A nanobody against the antiterminator LoaP

The nanobody covers a two-part surface on LoaP, an antiterminator from Lachnospiraceae: a helix that mixes charged and greasy side chains, and a neighbouring set of strands. All structures and binding outcomes here are computational estimates, and none has been measured.

Target sequence: MWYVMQVVSGQENRTVLLIEKMVSKEIVESCFIPMRRLRKKYQGVWHEVREKLFPGYVFMITDHPQSLYEELKGIPALTKILGRWGEYFTPLSETDVQMIKKLKNKTLDSGISEVEISQIAVEEGEQIKILSGPLKNFKGQIRKINLHKRIAEVEMEFMGSKSVVYLGIEMVDKE

Starting nanobody: EVQLVESGGGVVQPGGSLRLSCVASRITIFGEFSAWYRQTPGNQRDWLATIIGEDLTAYADSVKGRFTVSRDNAKNTVYLQMNSLRPEDTALYYCRDEVYVYWGQGTLVTVSS

Predicted starting complex, target first:
Amino acid sequence: MWYVMQVVSGQENRTVLLIEKMVSKEIVESCFIPMRRLRKKYQGVWHEVREKLFPGYVFMITDHPQSLYEELKGIPALTKILGRWGEYFTPLSETDVQMIKKLKNKTLDSGISEVEISQIAVEEGEQIKILSGPLKNFKGQIRKINLHKRIAEVEMEFMGSKSVVYLGIEMVDKE
Amino acid sequence: EVQLVESGGGVVQPGGSLRLSCVASRITIFGEFSAWYRQTPGNQRDWLATIIGEDLTAYADSVKGRFTVSRDNAKNTVYLQMNSLRPEDTALYYCRDEVYVYWGQGTLVTVSS
Repeated sequence: MWYVMQVVSGQENRTVLLIEKMVSKEIVESCFIPMRRLRKKYQGVWHEVREKLFPGYVFMITDHPQSLYEELKGIPALTKILGRWGEYFTPLSETDVQMIKKLKNKTLDSGISEVEISQIAVEEGEQIKILSGPLKNFKGQIRKINLHKRIAEVEMEFMGSKSVVYLGIEMVDKE
Repeated sequence: EVQLVESGGGVVQPGGSLRLSCVASRITIFGEFSAWYRQTPGNQRDWLATIIGEDLTAYADSVKGRFTVSRDNAKNTVYLQMNSLRPEDTALYYCRDEVYVYWGQGTLVTVSS
């Protein structure tokens, strides 16, 4: 079953590493941080970077949520970086779990999970065609394509709230 | 594209030491998470070491006690100190960071008599 825990923003990687070092795999099956790939302009140059998709949240898969919670409370290094909200595991609904799976993230290193840049083309009449990538799974949820910022605004319901999640895009010239 | 640049590789005898360095090619921003990997021909890249911030480290069993990862925030550089090198440490060495997507060229380490 999937859970999310709130941590102090910027402490997500420490949390994952400490859980992986100090909590048995019998208690926690998986612990990860969803990331997105996108292009950003820095000092006049575009480059591809990673950003946290849900800052301040660590995702966990466990069948023993109470045991995991008690283990985490017993780790002094974690108690210093958990925020007031880090005392809760919030169960993810099946809808939340399926939404995360539709992002088609790939697990890389030490619980890093990333959502790739979608490739798009602008066709005749300014129509947008999604050529590849995770946006293909969200077509009816796309609110806006921002070519200037190289992002798509995707409406999602996550943890009972509607929000706009930004996903990276890249325009590919039509040949 | 901005990419990471690895350096400090070379040829060394068994039991020797090398210090590898990692910087970004155009910008000096590193994320909190950085890591070192190595790759031999025909194989996947193997994880070796991770550093988070300046003080939280983790190592693969094959290098634990011999390799030390560190970070110098004043120089925006991540290091891998490799001691007690063995012939099986011969590989192309890469760094990674949470911000930068693409692999660099790597730096070659050869351990032989």

Numbering runs sequentially along each chain, without an antibody scheme. At the outset, the binder's CDR2 lies against the target's helix at Asn13, Arg14, Leu17, Leu18 and Lys21, while CDR3 runs along the target strand from Glu48 to Lys52. CDR1 touches both regions. Every mutation is in the binder, and each variant is compared with the parent sequence, the best design up to that point.

Is binding to the target worse or better with leucine in place of Val101? Prediction: far worse. This CDR3 valine packs against the target's Arg37, Glu48, Val49 and Arg50, whereas the leucine variant finds no reliable pose. Leucine is just as greasy but branches farther from the backbone, so shape may matter here.

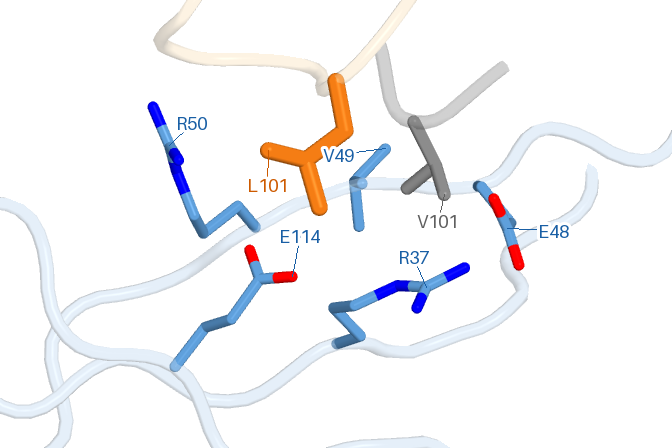
Leucine in place of Val101 near the target's Arg37, Glu48, Val49 and Arg50, with the old side chain gray, the new one orange and target residues blue. The close-ups each come from a single predicted structure, whose polar contacts are dashed; only those that persist from model to model count as bonds in the text.

Would isoleucine in place of Val101 strengthen how the binder grips the target? Prediction: no, binding stays roughly where it was. Isoleucine still packs on the target's Glu48 and Arg50 and adds a backbone hydrogen bond with Glu48, but gives up Arg37 and Val49. Like valine, it branches at the beta carbon, which probably suits an extended backbone. The parent keeps valine.

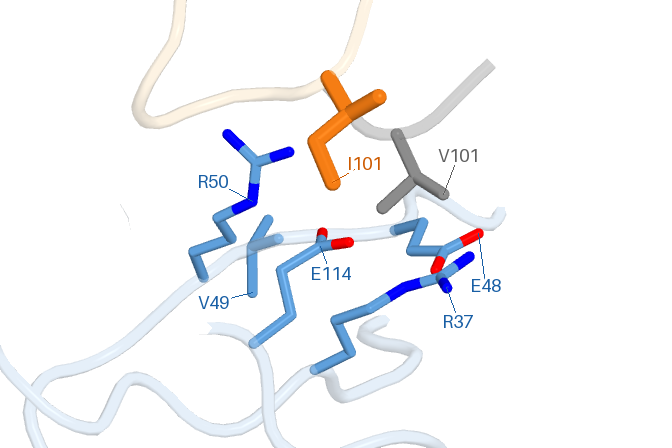
Isoleucine in place of Val101, with the target's Arg37, Glu48, Val49 and Arg50.

What is the call on alanine in place of Val101: keep, cut, or indifferent? Prediction: cut; binding worsens greatly. No dependable pose emerges, and a lone methyl group is probably too small to supply valine's packing.

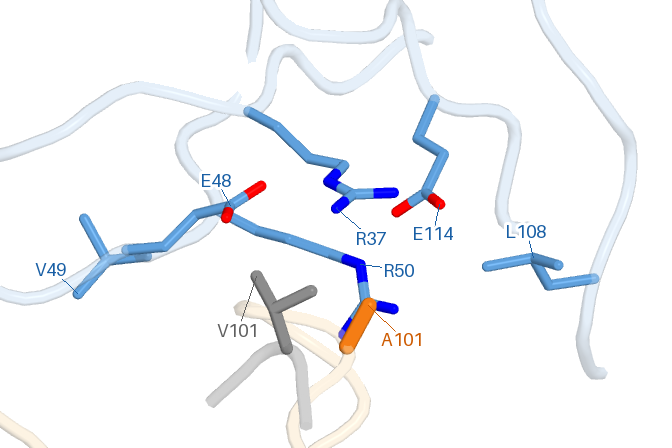
Alanine in place of Val101, laid onto the parent's pose beside the target's Arg37 and Glu48 to Arg50.

Is binding worse or better with proline in place of Glu32, lysine in place of Phe33, isoleucine in place of Thr57 and serine in place of Arg96? Prediction: worse. In the parent, Glu32 grazes the target, Phe33 packs on its Asn13 and Ile112, Thr57 makes a backbone hydrogen bond to its Lys21, and Arg96 sits near its like-charged Arg50. The variant's pose is uncertain, and no single mutation can be blamed.

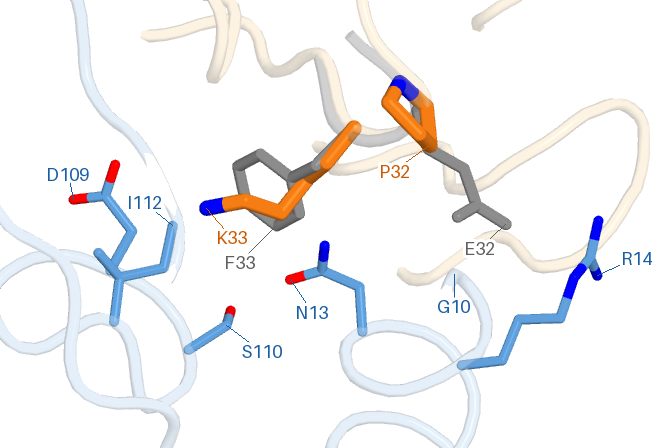
Lysine in place of Phe33 and proline in place of Glu32, laid onto the parent's pose near the target's Asn13, Arg14 and Ile112.

Would the grip strengthen with histidine in place of Ile27, glutamine in place of Ile52, serine in place of Glu54 and aspartate in place of Thr57? Prediction: no, it weakens sharply, with no convincing pose. Ile27 packs on the target's Tyr42, and Ile52 on its Asn13, Arg14 and Leu17. Making both polar may cost that packing, though the other mutations could contribute.

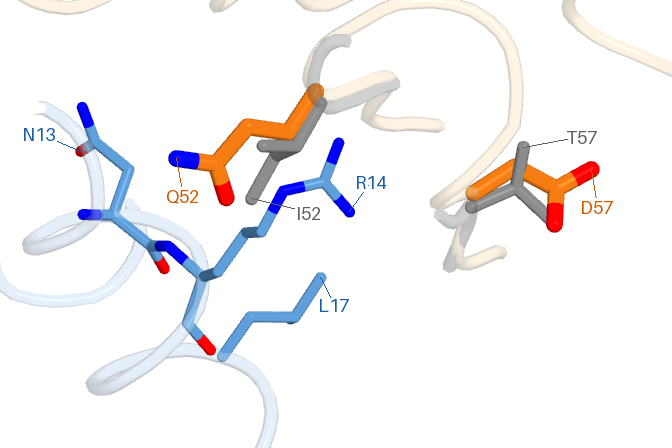
Glutamine in place of Ile52 and aspartate in place of Thr57, laid onto the parent's pose by the target's Asn13, Arg14 and Leu17.

Keep, cut, or indifferent for aspartate in place of Glu98? Prediction: indifferent; binding is about flat. This CDR3 glutamate hydrogen-bonds to the target's Asn13 and forms a salt bridge with its Lys52, while the shorter aspartate only brushes Asn13 and Arg50. Those bonds may add little, and the parent stays unchanged.

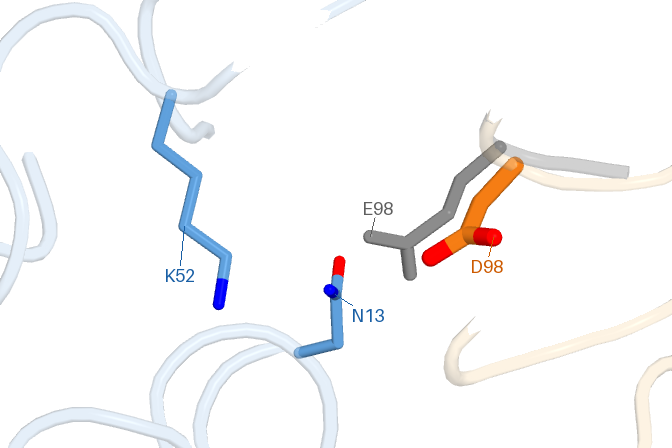
Aspartate in place of Glu98, with the target's Asn13 and Lys52.

Is binding worse or better with arginine in place of Phe33? Prediction: better. In CDR1, arginine retains phenylalanine's packing on the target's Asn13 and Ile112, and adds a salt bridge with Glu20 and a hydrogen bond to the backbone of Ser110. Its long stem seems to stand in for the ring while its charged tip reaches new partners. This variant becomes the parent sequence.

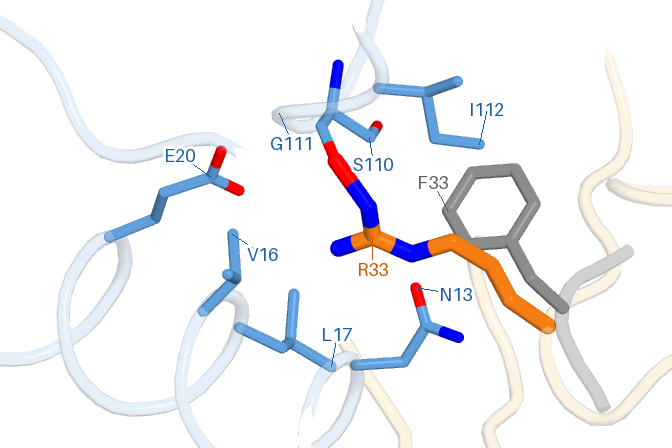
Arginine in place of Phe33, with the target's Asn13, Glu20, Ser110 and Ile112.

Would the binder hold tighter with tyrosine in place of Asp97, threonine in place of Val99, tryptophan in place of Tyr100 and isoleucine in place of Tyr102? Prediction: no, the grip is much weaker, and the pose is unresolved. In the parent, Val99 and Tyr100 make backbone hydrogen bonds with the target's Arg50, and Tyr102 bonds to its Glu48. Rewriting so much of CDR3 may upset that alignment.

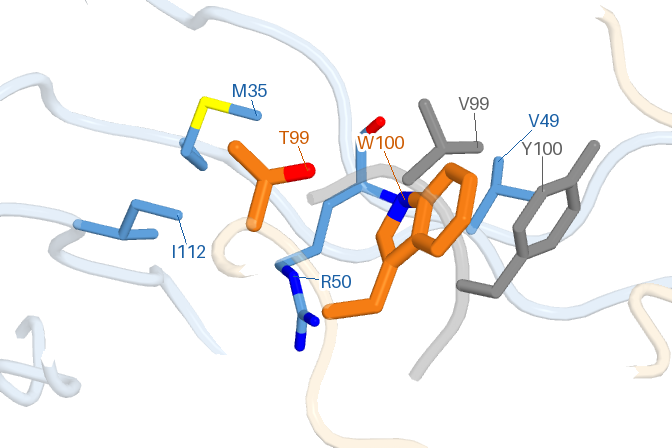
Tryptophan in place of Tyr100 and threonine in place of Val99, laid onto the parent's pose near the target's Val49 and Arg50.

What is the call on asparagine in place of Val99? Prediction: cut; binding falls steeply. Valine packs on the target's Val49 alongside its backbone bond with Arg50, and the variant has no trustworthy pose. In this parent, a polar amide may be a poor substitute for that greasy contact.

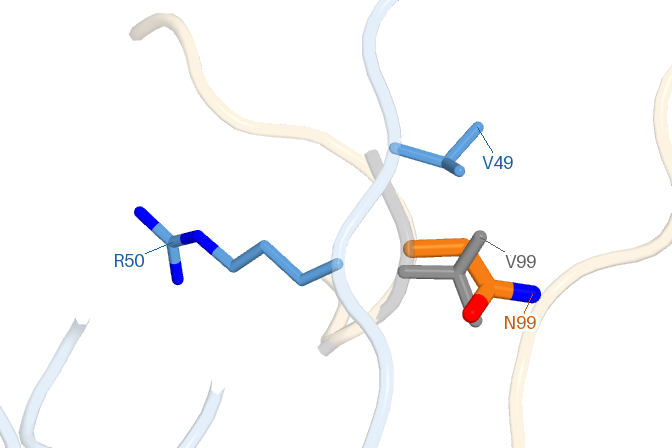
Asparagine in place of Val99, with the target's Val49 and Arg50.

Is binding worse or better with alanine in place of Val101, now that the binder carries Arg33? Prediction: far worse. Again no reliable pose appears, so the arginine does not seem to make up for valine's packing on the target strands.

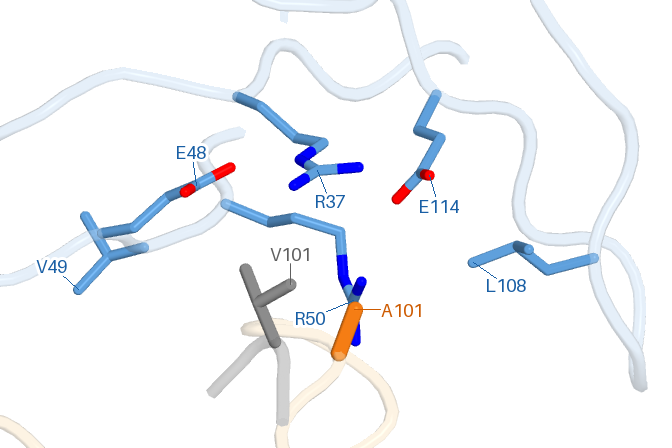
Alanine in place of Val101, laid onto the parent's pose by the target's Arg37, Glu48, Val49 and Arg50.

Would serine in place of Val99 strengthen the grip? Prediction: no, it weakens it. The backbone bond with the target's Arg50 survives, but the packing on Val49 disappears, suggesting that the side chain contributes in this parent.

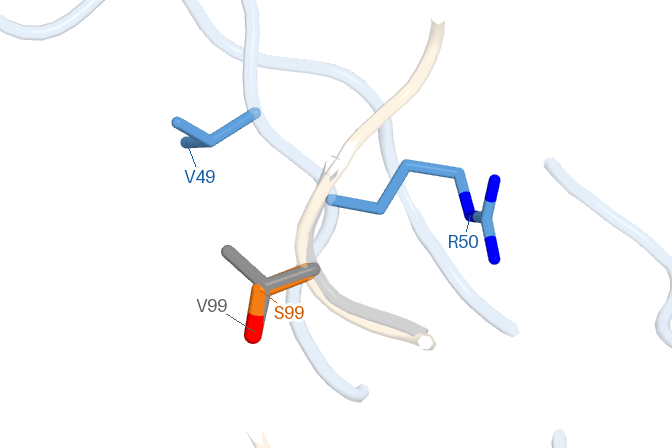
Serine in place of Val99, with the target's Val49 and Arg50.

Keep, cut, or indifferent for tryptophan in place of Tyr100 alone? Prediction: cut; binding is much worse, with no settled pose. Tyrosine bonds to the target's Arg50 through its backbone, which tryptophan could also do, so the contacts do not explain the loss. The larger ring may be hard to accommodate.

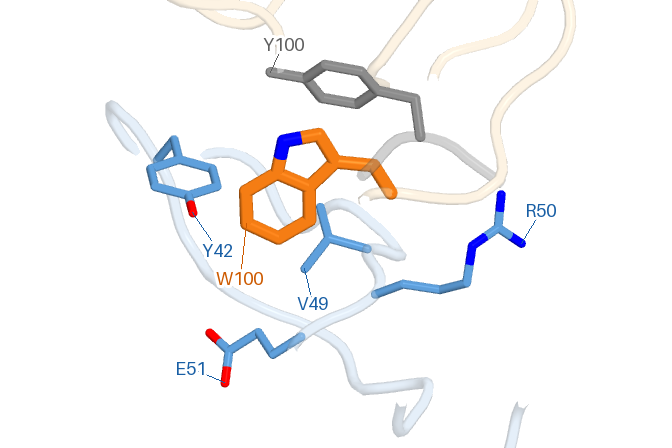
Tryptophan in place of Tyr100, laid onto the parent's pose near the target's Tyr42, Val49, Arg50 and Glu51.

Is binding worse or better with aspartate in place of Glu32, aspartate in place of Gly53, asparagine in place of Val99 and isoleucine in place of Tyr100? Prediction: better. Asp32 hydrogen-bonds to the target's Asn13, which glutamate only skimmed, and Asp53 forms a salt bridge with its Arg14, where glycine had no steady contact. Asn99 keeps the backbone bond with the target's Arg50 but loses Val49, and Ile100 touches Arg50 only lightly. The new polar contacts may offset those losses, but no mutation can take the credit alone. Asparagine, costly by itself, is tolerated in this company, and all four pass into the parent sequence.

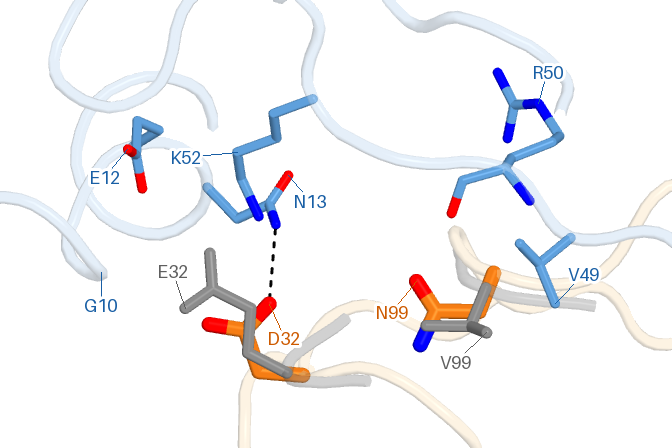
Aspartate in place of Glu32 and asparagine in place of Val99, with the target's Asn13, Val49 and Arg50.

Would threonine in place of Ile27 tighten the hold? Prediction: no, binding stays about level. This CDR1 position now packs on the target's His47, and the smaller threonine does so too. Isoleucine remains in the parent.

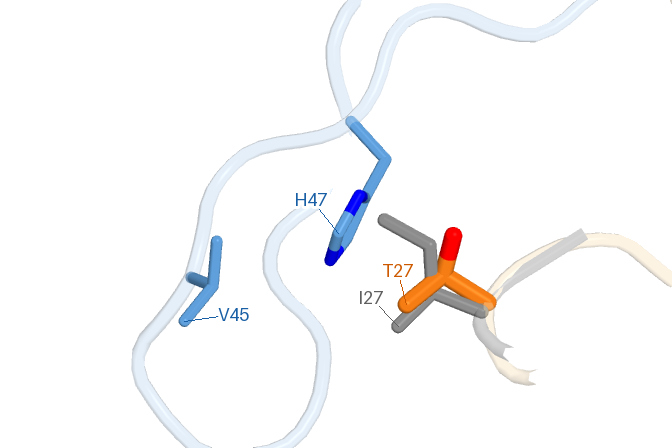
Threonine in place of Ile27, with the target's Val45 and His47.

What is the call on glutamate in place of Ile27, serine in place of Arg33, methionine in place of Asp53 and aspartate in place of Asn99? Prediction: cut; binding drops heavily, and no clear pose forms. The mutations remove the side chains that pair with the target's Glu20 and Arg14, a plausible cause, although the two new acids may also matter.

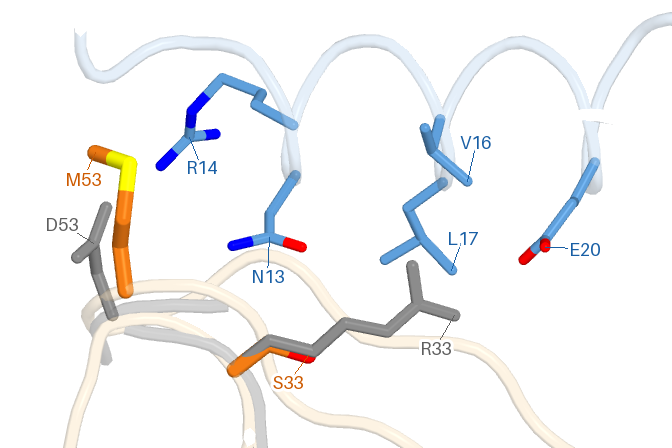
Serine in place of Arg33 and methionine in place of Asp53, laid onto the parent's pose near the target's Asn13, Arg14 and Glu20.

Is binding worse or better with leucine in place of Val101 in the present parent? Prediction: far worse. Leucine packs on the target's Arg37, Glu48 and Arg50 but misses Val49, and the binder's Glu1 and Gln3 lose contacts with the target's His47 and Glu48. Isoleucine also missed Val49 without a penalty, so branching looks the likelier explanation.

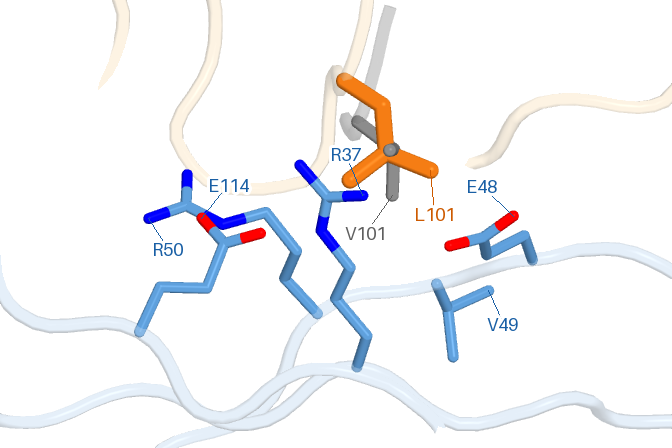
Leucine in place of Val101, with the target's Arg37, Glu48, Val49 and Arg50.

Would valine in place of Ile52 strengthen the grip? Prediction: yes, it strengthens binding. Both residues pack on the target's Asn13, Arg14 and Leu17, and the binder's Glu98 even loses a backbone bond to the target's Arg50, so the contacts leave the gain unexplained. The smaller side chain may sit more easily against the helix. Valine is carried forward.

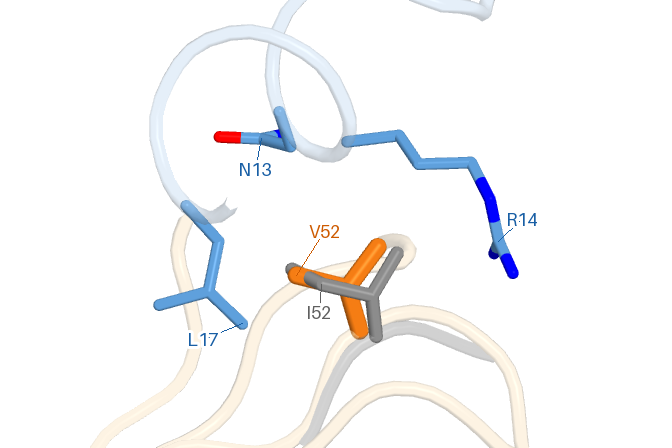
Valine in place of Ile52, with the target's Asn13, Arg14 and Leu17.

That variant is the best overall, with a confidently modelled interface and far better predicted binding than the start. Its mutations are Asp32, Arg33, Val52, Asp53, Asn99 and Ile100.

Final nanobody: EVQLVESGGGVVQPGGSLRLSCVASRITIFGDRSAWYRQTPGNQRDWLATIVDEDLTAYADSVKGRFTVSRDNAKNTVYLQMNSLRPEDTALYYCRDENIVYWGQGTLVTVSS

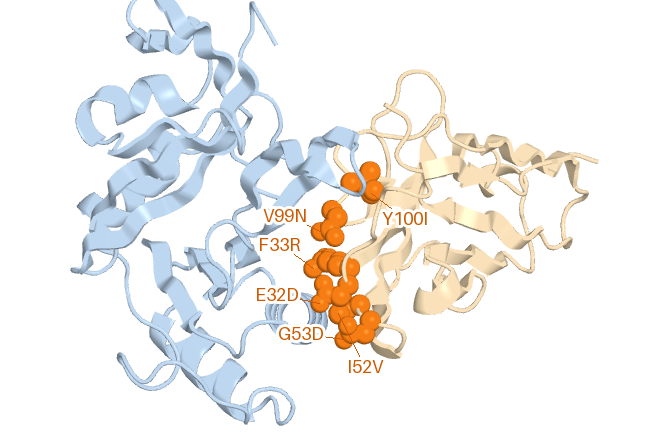
The whole final complex, with the target pale blue, the binder pale orange and the side chains that differ from the start as orange spheres.

So what does LoaP want from a binder? On the helix, the predictions favor greasy packing around the target's Leu17, from a compact valine at binder position 52 together with Leu56 and Ala58, bordered by matching charges. Arginine at binder position 33 reaches the target's Glu20, and aspartates at 53 and 55 meet its Arg14, although the aspartates were never tested singly.

On the strands, the predictions favor a CDR3 that hydrogen-bonds through its backbone to the target's Arg50, with a beta-branched valine or isoleucine at binder position 101. Positions 27 and 98 tolerate the modest substitutions tried there alone. The models argue against leucine or alanine at 101, tryptophan at 100, and serine or asparagine at 99 as a lone change.